# Mutational analysis of a minibinder for a DC1 domain-containing protein

The starting design was a 91-residue minibinder directed at a DC1 domain-containing protein from Brassicaceae. All structures and outcomes described here are computational predictions, not experimental measurements.

Target sequence: MSPSMAIQHFTHIHPLTKVDGQGGFMCNGCNTYGFGTTYRCVTCDYDLHDHCATCPPTLLSFMHPQHELQRVFRGPDQRQHNRRMCDICDKSVEGLYYHCEPCDFDVHPLCT

Starting design: NNLAIKMNWSDREIRDFRRFFREAIRRLREMERRGEKEFVMEIPPDIARMAELFLEHSAQVANRLFGRIALVIFRKGGSYYMRFRKLPESQ

Co-folded model of the target and the binder:
């Protein structure tokens, strides 16, 4: 039996363990639907997409080749004031996302 | 590190590619909702080279959002097209 990979993610105080074969879930990072593999804290009922759990603090994406994107996390108290939309898929960004300040460009981790 | 400068792409070309891909995502949502298996989009000539270069990356994004989607670029009548096809779960 393979040992589970555990990671520490800056959005959560407890370790997260990779779990395969899980049905549908809501990613507590980017607040979009996920299915299958998750990084999960079983005691807190907290799930992240595999991609969200492993996304780096900065990223150069072909979807925004002008500048490096910065990983941003907006807590619950900030989410209700200014709606931001993903410039790739046109759905809202909340919680975890990537941002380019000079261009005011926002994108979901899954859309990078 | 500015990939757009390195690849000599203008802001207009980048915007045109994003507009194309945003429409592709809208069409993928419709395909999923309607249970359709494929669709085709004409690629504007000014972004055809960019679409070819980004085909693998575009496929990665489409697959993260929608699951098993195959993307293929082909030419017909002097124009470029992208085909999006939902793949079956098993052979």
């Amino acid at each position: 039996m393979s040992p589970s990979m555990a990671i520490q993610h800056f959005t959560h105080i407890h370790p997260l363990t990779k779990v395969d074969g899980q049905g549908g879930f809501m990613c507590n990072g980017c607040n979009t639907y996920g299915f299958g593999t998750t990084y999960r804290c079983v005691t807190c009922d907290y799930d992240l997409h595999d991609h969200c759990a492993t996304c780096p603090p900065t990223l150069l994406s072909f979807m925004h080749p002008q500048h490096e994107l910065q990983r941003v996390f907006r807590g619950p108290d900030q989410r209700q004031h200014n709606r931001r939309m993903c410039d790739i898929c046109d759905k809202s960004v909340e919680g975890l996302y990537y941002h380019c300040e000079p261009c005011d460009f926002d994108v979901h981790p899954l859309c990078t | 590190n500015n990939l757009a400068i390195k690849m000599n792409w203008s802001d207009r070309e980048i915007r045109d590619f994003r507009r194309f891909f945003r429409e592709a995502i809208r069409r993928l949502r419709e395909m999923e909702r309607r249970g359709e298996k494929e669709f085709v989009m004409e690629i504007p000539p000014d972004i055809a080279r960019m679409a070819e270069l980004f085909l693998e990356h575009s496929a990665q994004v489409a697959n993260r959002l929608f699951g098993r989607i195959a993307l293929v670029i082909f030419r017909k009548g002097g124009s470029y097209y992208m085909r999006f096809r939902k793949l079956p779960e098993s052979q």

Three binder helices lay against a site made mostly of target loops. In helix 1, L3 and A4 met the target between L60 and P65. Helix 2 reached from target M63–Q66 to D87–K91 through I14, R18, F21, R22, I25 and R29. In helix 3, F54 and H57 touched target F62, while V61, R64 and L65 met target L110–T112.

## 1. R18A

R18A truncated a helix 2 arginine that hydrogen-bonded to target H64, Q66 and the M63 backbone and lay against I88 and F105. Predicted binding was reduced. A18 made no stable contact, and binder I25 lost target I88. A methyl group probably could replace neither the reach nor the hydrogen bonds of arginine, and the starting design remained the running best.

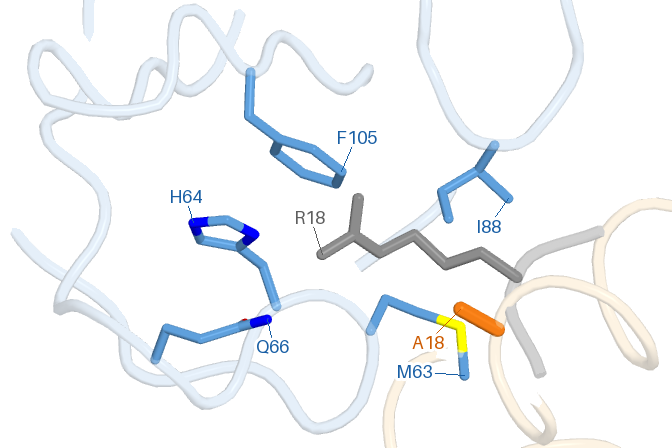
R18A beside target M63, H64, Q66, I88 and F105, with the old side chain in gray, the new one in orange and target residues in blue. Each close-up shows one of several predicted models, with close polar atoms joined by dashes; the description keeps to bonds found in a majority of the models.

## 2. I14V

I14V shortened a helix 2 side chain that touched target P65 and Q66. The mutation was predicted to be neutral and was not kept. V14 retained only P65, suggesting that packing against Q66 from this position added little.

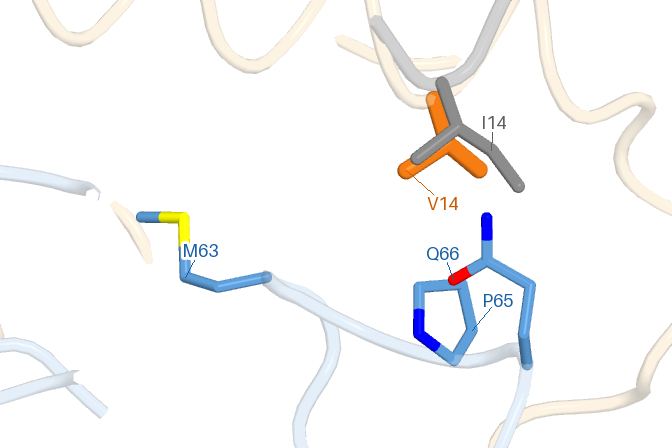
I14V with target M63, P65 and Q66.

## 3. F17L

F17L replaced a helix 2 ring that only grazed target M63. Predicted binding was improved, and this variant became the running best. L17 rested against target F62, binder W9 gained target F62 and P65, and binder F21 exchanged target I88 for F62. The smaller leucine may have let neighbouring hydrophobic groups settle around the target ring.

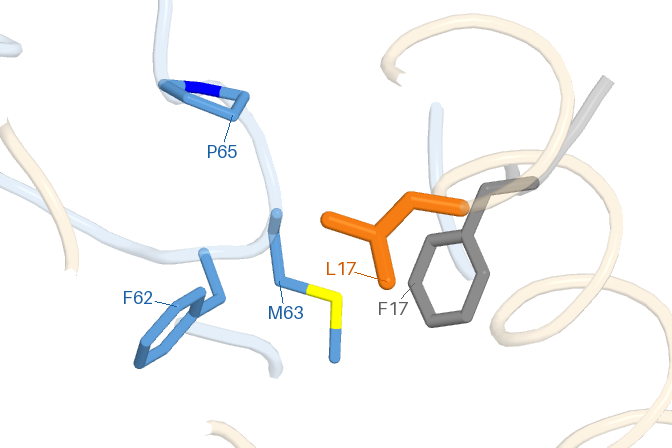
F17L with target F62, M63 and P65.

## 4. R18L

R18L was made in the F17L design, where the arginine hydrogen-bonded to target H64 and Q66 and touched F105. It was predicted to be deleterious and was discarded. L18 merely brushed target M63 and I88, binder W9 lost its new contacts, and binder F21 returned from target F62 to I88. Hydrophobic bulk apparently could not substitute for the polar interactions.

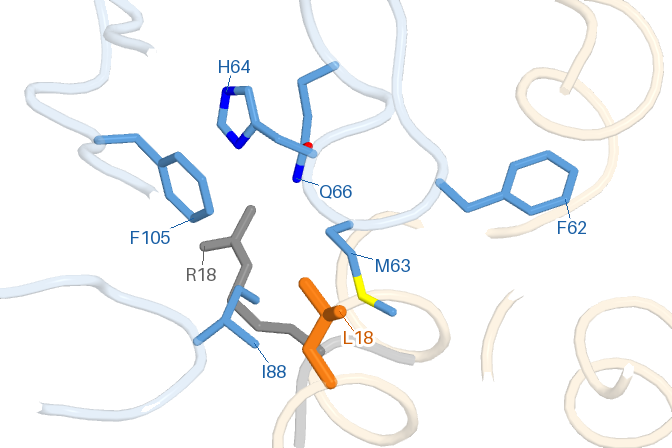
R18L with target F62, M63, H64, Q66, I88 and F105.

## 5. A4V

A4V enlarged a helix 1 residue that had marginal contact with target F62 in the running best. Predicted binding was essentially unchanged, so alanine stayed. V4 packed against F62, but this extra contact seemed to contribute little.

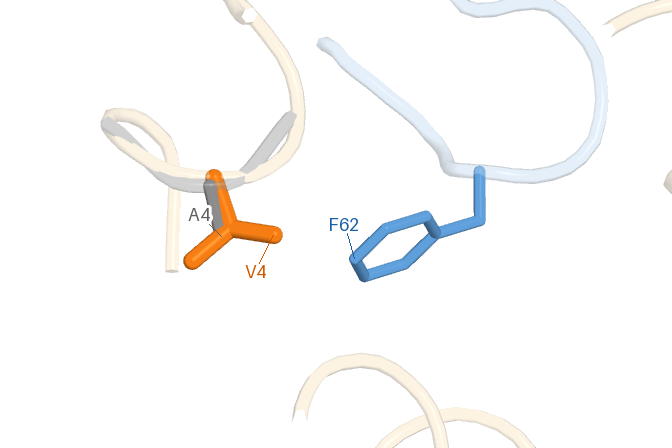
A4V with target F62.

## 6. R18Q

R18Q put a shorter, neutral amide in place of the arginine contacting target H64, Q66 and F105. Predicted binding was sharply reduced, and the variant was dropped. Q18 hydrogen-bonded only to the target M63 backbone, and binder W9 lost target F62. Loss of the arginine's partners was the likely cause, although the contacts did not explain why glutamine fared worse than leucine.

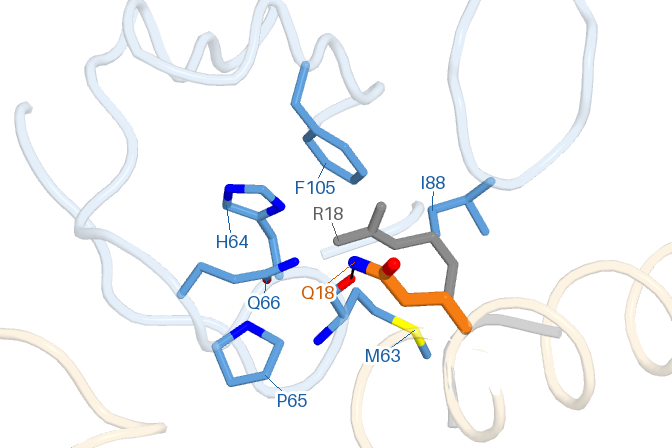
R18Q with target M63, H64, P65, Q66, I88 and F105.

## 7. I5R

I5R introduced a charge into helix 1, where isoleucine lay against target L60, S61 and F62. The mutation was predicted to be strongly deleterious and was rejected. The variant could not be placed reliably on the target, leaving its contacts unknown. A long, charged side chain was plausibly a poor match for this largely hydrophobic patch.

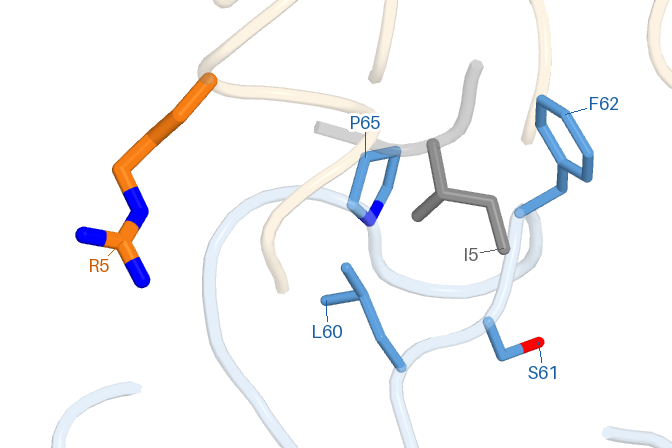
I5R overlaid on the earlier design's pose, with target L60, S61, F62 and P65.

## 8. A4L

A4L placed a larger aliphatic group at the binder alanine that skimmed target F62. The predicted effect was neutral, leaving the F17L design as the running best. L4 also made only glancing contact with F62. Together with A4V, this suggested a peripheral position tolerant of different sizes.

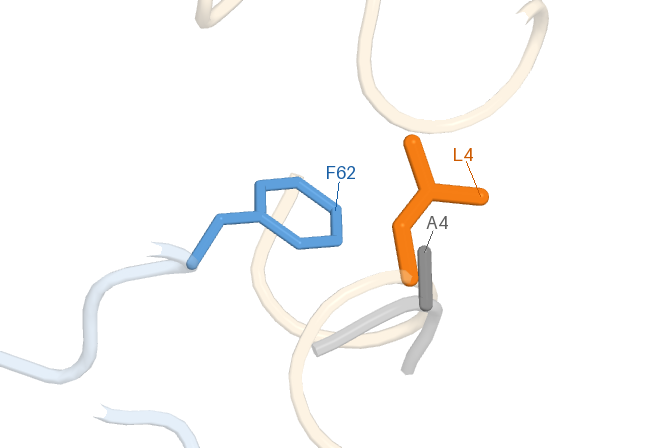
A4L with target F62.

## 9. H57D

H57D substituted an acidic residue for a helix 3 histidine that touched target F62. It was predicted to be beneficial, making F17L+H57D the running best. D57 still touched F62. Binder L17 and R18 gained packing against target M63, and binder F21 shifted from target F62 to I88, while binder W9 and V61 lost target F62 and M63, respectively. No salt bridge to D57 appeared, so the benefit may have come indirectly, from a better seating of helix 2.

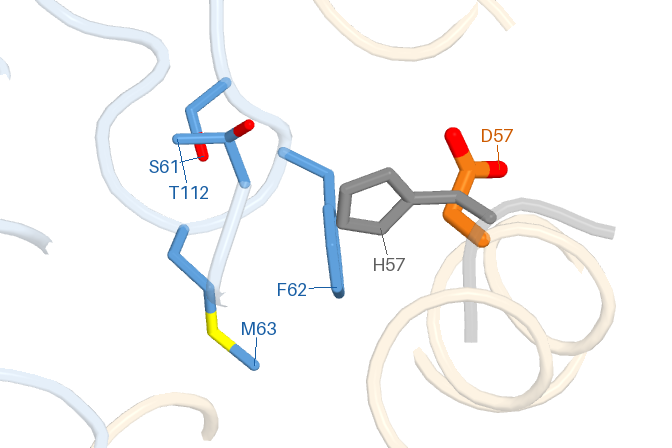
H57D with target S61, F62, M63 and T112.

## 10. R18Q

R18Q was next made in F17L+H57D, where the arginine packed against target M63 and F105 and hydrogen-bonded to H64, Q66 and the M63 backbone. Predicted binding was again greatly reduced, and arginine was retained. Q18 kept only the backbone bond, and binder I5 lost target L60, S61 and F62. That bond alone seemed insufficient to hold the surrounding interface together.

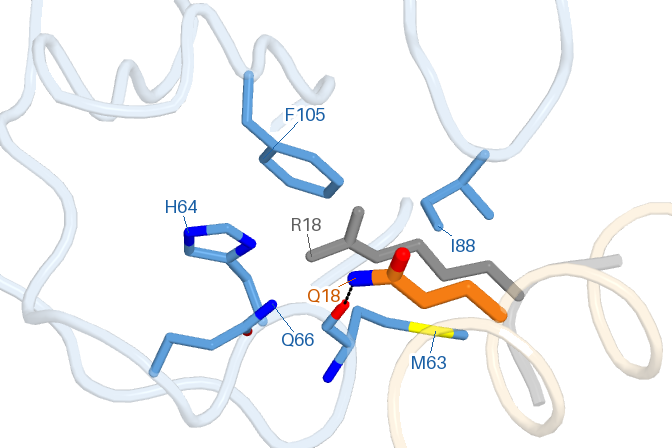
R18Q with target M63, H64, Q66, I88 and F105.

## 11. A48V

A48V altered a helix 3 residue with no persistent target contact. It was predicted to be neutral and was not carried forward. V48 likewise made no lasting contact, which probably explained the lack of effect.

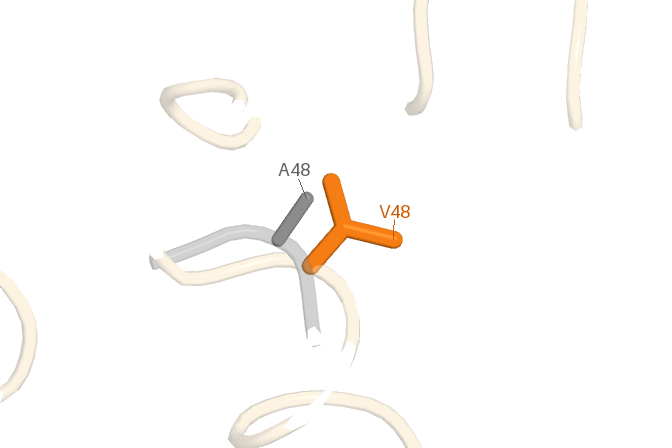
A48V, with no target residue near enough to be drawn.

## 12. I5L

I5L changed the branching of the binder side chain that now touched target L60, S61, F62 and P65. Predicted binding was about the same, and isoleucine stayed. L5 kept only F62. Binder K6 and L17 lost target L60 and M63, respectively, and binder R18 lost its hydrogen bond to target Q66. A hydrophobic contact with F62 may have been enough at this position.

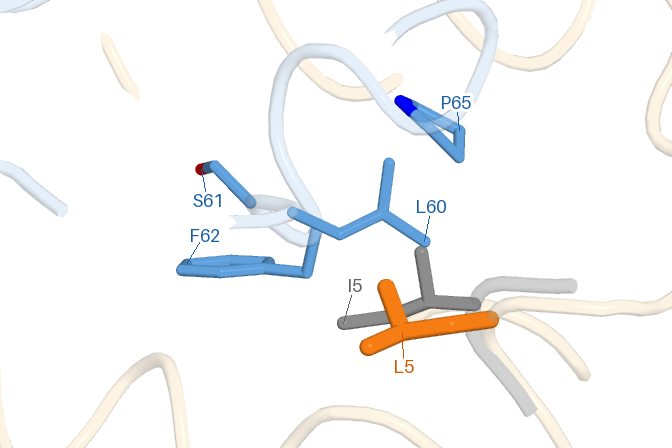
I5L with target L60, S61, F62 and P65.

## 13. R64A

R64A removed a helix 3 side chain that lay against target H51 and L110 and hydrogen-bonded to the backbones of L110 and T112. The predicted effect was strongly deleterious, and the mutation was discarded. No dependable binding pose emerged. The arginine probably anchored helix 3 to the target's C-terminal loop in a way alanine could not.

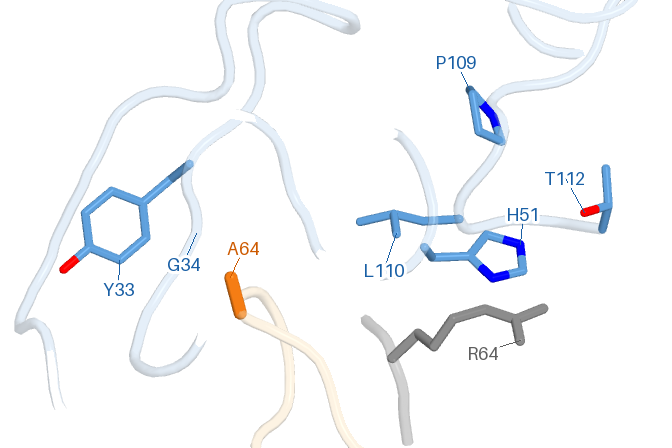
R64A overlaid on the earlier design's pose, with target residues including H51, P109, L110 and T112.

## 14. F21R

F21R exchanged the helix 2 ring contacting target M63 and I88 for a charged side chain. Predicted binding was markedly reduced, so phenylalanine was kept. R21 touched both residues and added a hydrogen bond to the M63 backbone, but binder R18 lost its own bond there. Binder I14 and L17 also lost target P65 and M63, respectively. The new arginine may have competed with R18 while placing a charge between nonpolar side chains.

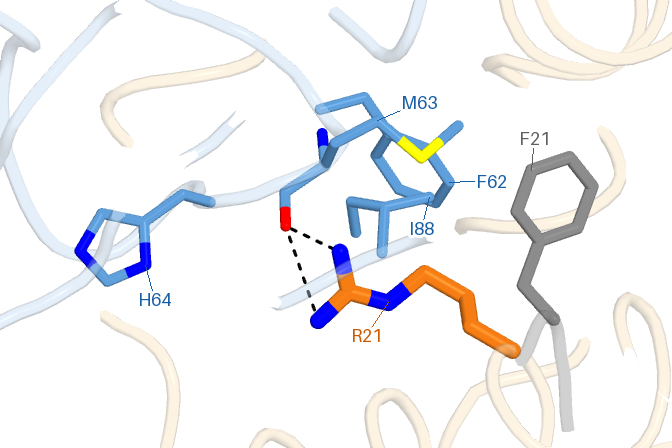
F21R with target F62, M63, H64 and I88.

## 15. I5Q

I5Q replaced the isoleucine touching target L60, S61, F62 and P65 with a polar amide. This mutation was predicted to be deleterious and was set aside. Q5 had no stable target contact, and binder K6 lost target L60. Even an uncharged polar group appeared ill suited to this patch.

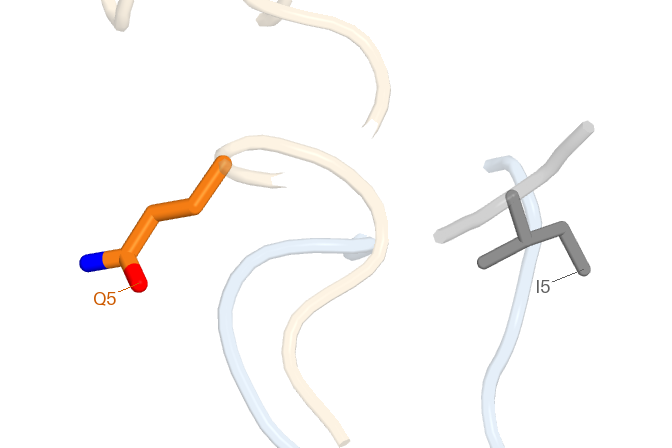
I5Q with the old binder overlaid on the new pose and no target residue near enough to be drawn.

## 16. I5T

I5T introduced a smaller, hydroxyl-bearing residue at the same position, facing target L60–F62 and P65. Predicted binding was reduced, and the running best stood. T5 did not engage the target consistently. Binder N2 gained packing and a backbone hydrogen bond with target Q66, and binder A4 met target P65. However, binder K6 and L17 lost target L60 and M63, and binder R18 lost its bond to Q66. Because I5L tolerated those same losses, the missing hydrophobic contact at position 5 was the likelier cause.

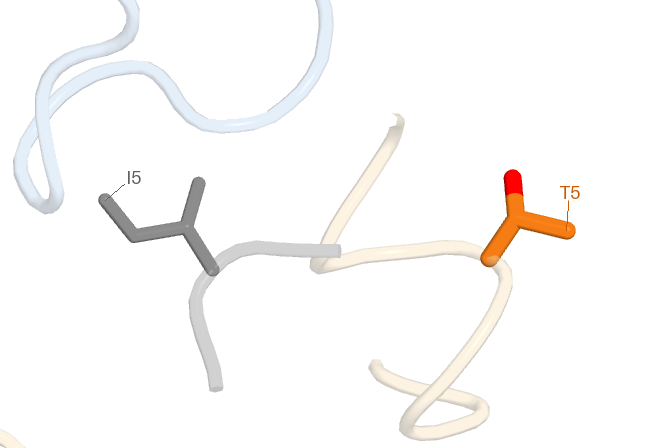
I5T with the old binder overlaid on the new pose and no target residue within drawing range.

## Final design and target preferences

The best design overall was F17L+H57D. Its predicted binding was greatly improved over the start, and its interface was modelled with confidence.

Final design: NNLAIKMNWSDREIRDLRRFFREAIRRLREMERRGEKEFVMEIPPDIARMAELFLEDSAQVANRLFGRIALVIFRKGGSYYMRFRKLPESQ

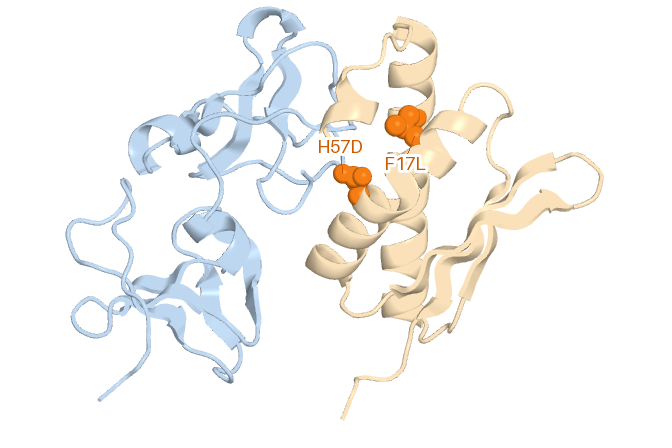
The final complex, with the target in pale blue, the binder in pale orange and the side chains of binder L17 and D57 as orange spheres.

The predictions favored hydrophobic coverage of target L60, F62, M63, P65 and I88, secured by arginines at binder positions 18 and 64. R18 hydrogen-bonded to the target's M63–Q66 loop, and R64 to the backbone of target L110 and T112. Among the residues tried, binder position 5 favored isoleucine or leucine, position 17 leucine, position 21 phenylalanine and position 57 aspartate, the last perhaps indirectly. Binder R22, I25 and R29 lined target D87–K91, and binder F54, V61 and L65 added nonpolar contacts, but these positions were not varied. Binder positions 4, 14 and 48 accepted aliphatic replacements without gain.

The predictions disfavored replacing either anchoring arginine with the shorter residues tried, placing polar or charged groups at position 5, and putting arginine at position 21, where a new hydrogen bond came at the expense of existing contacts.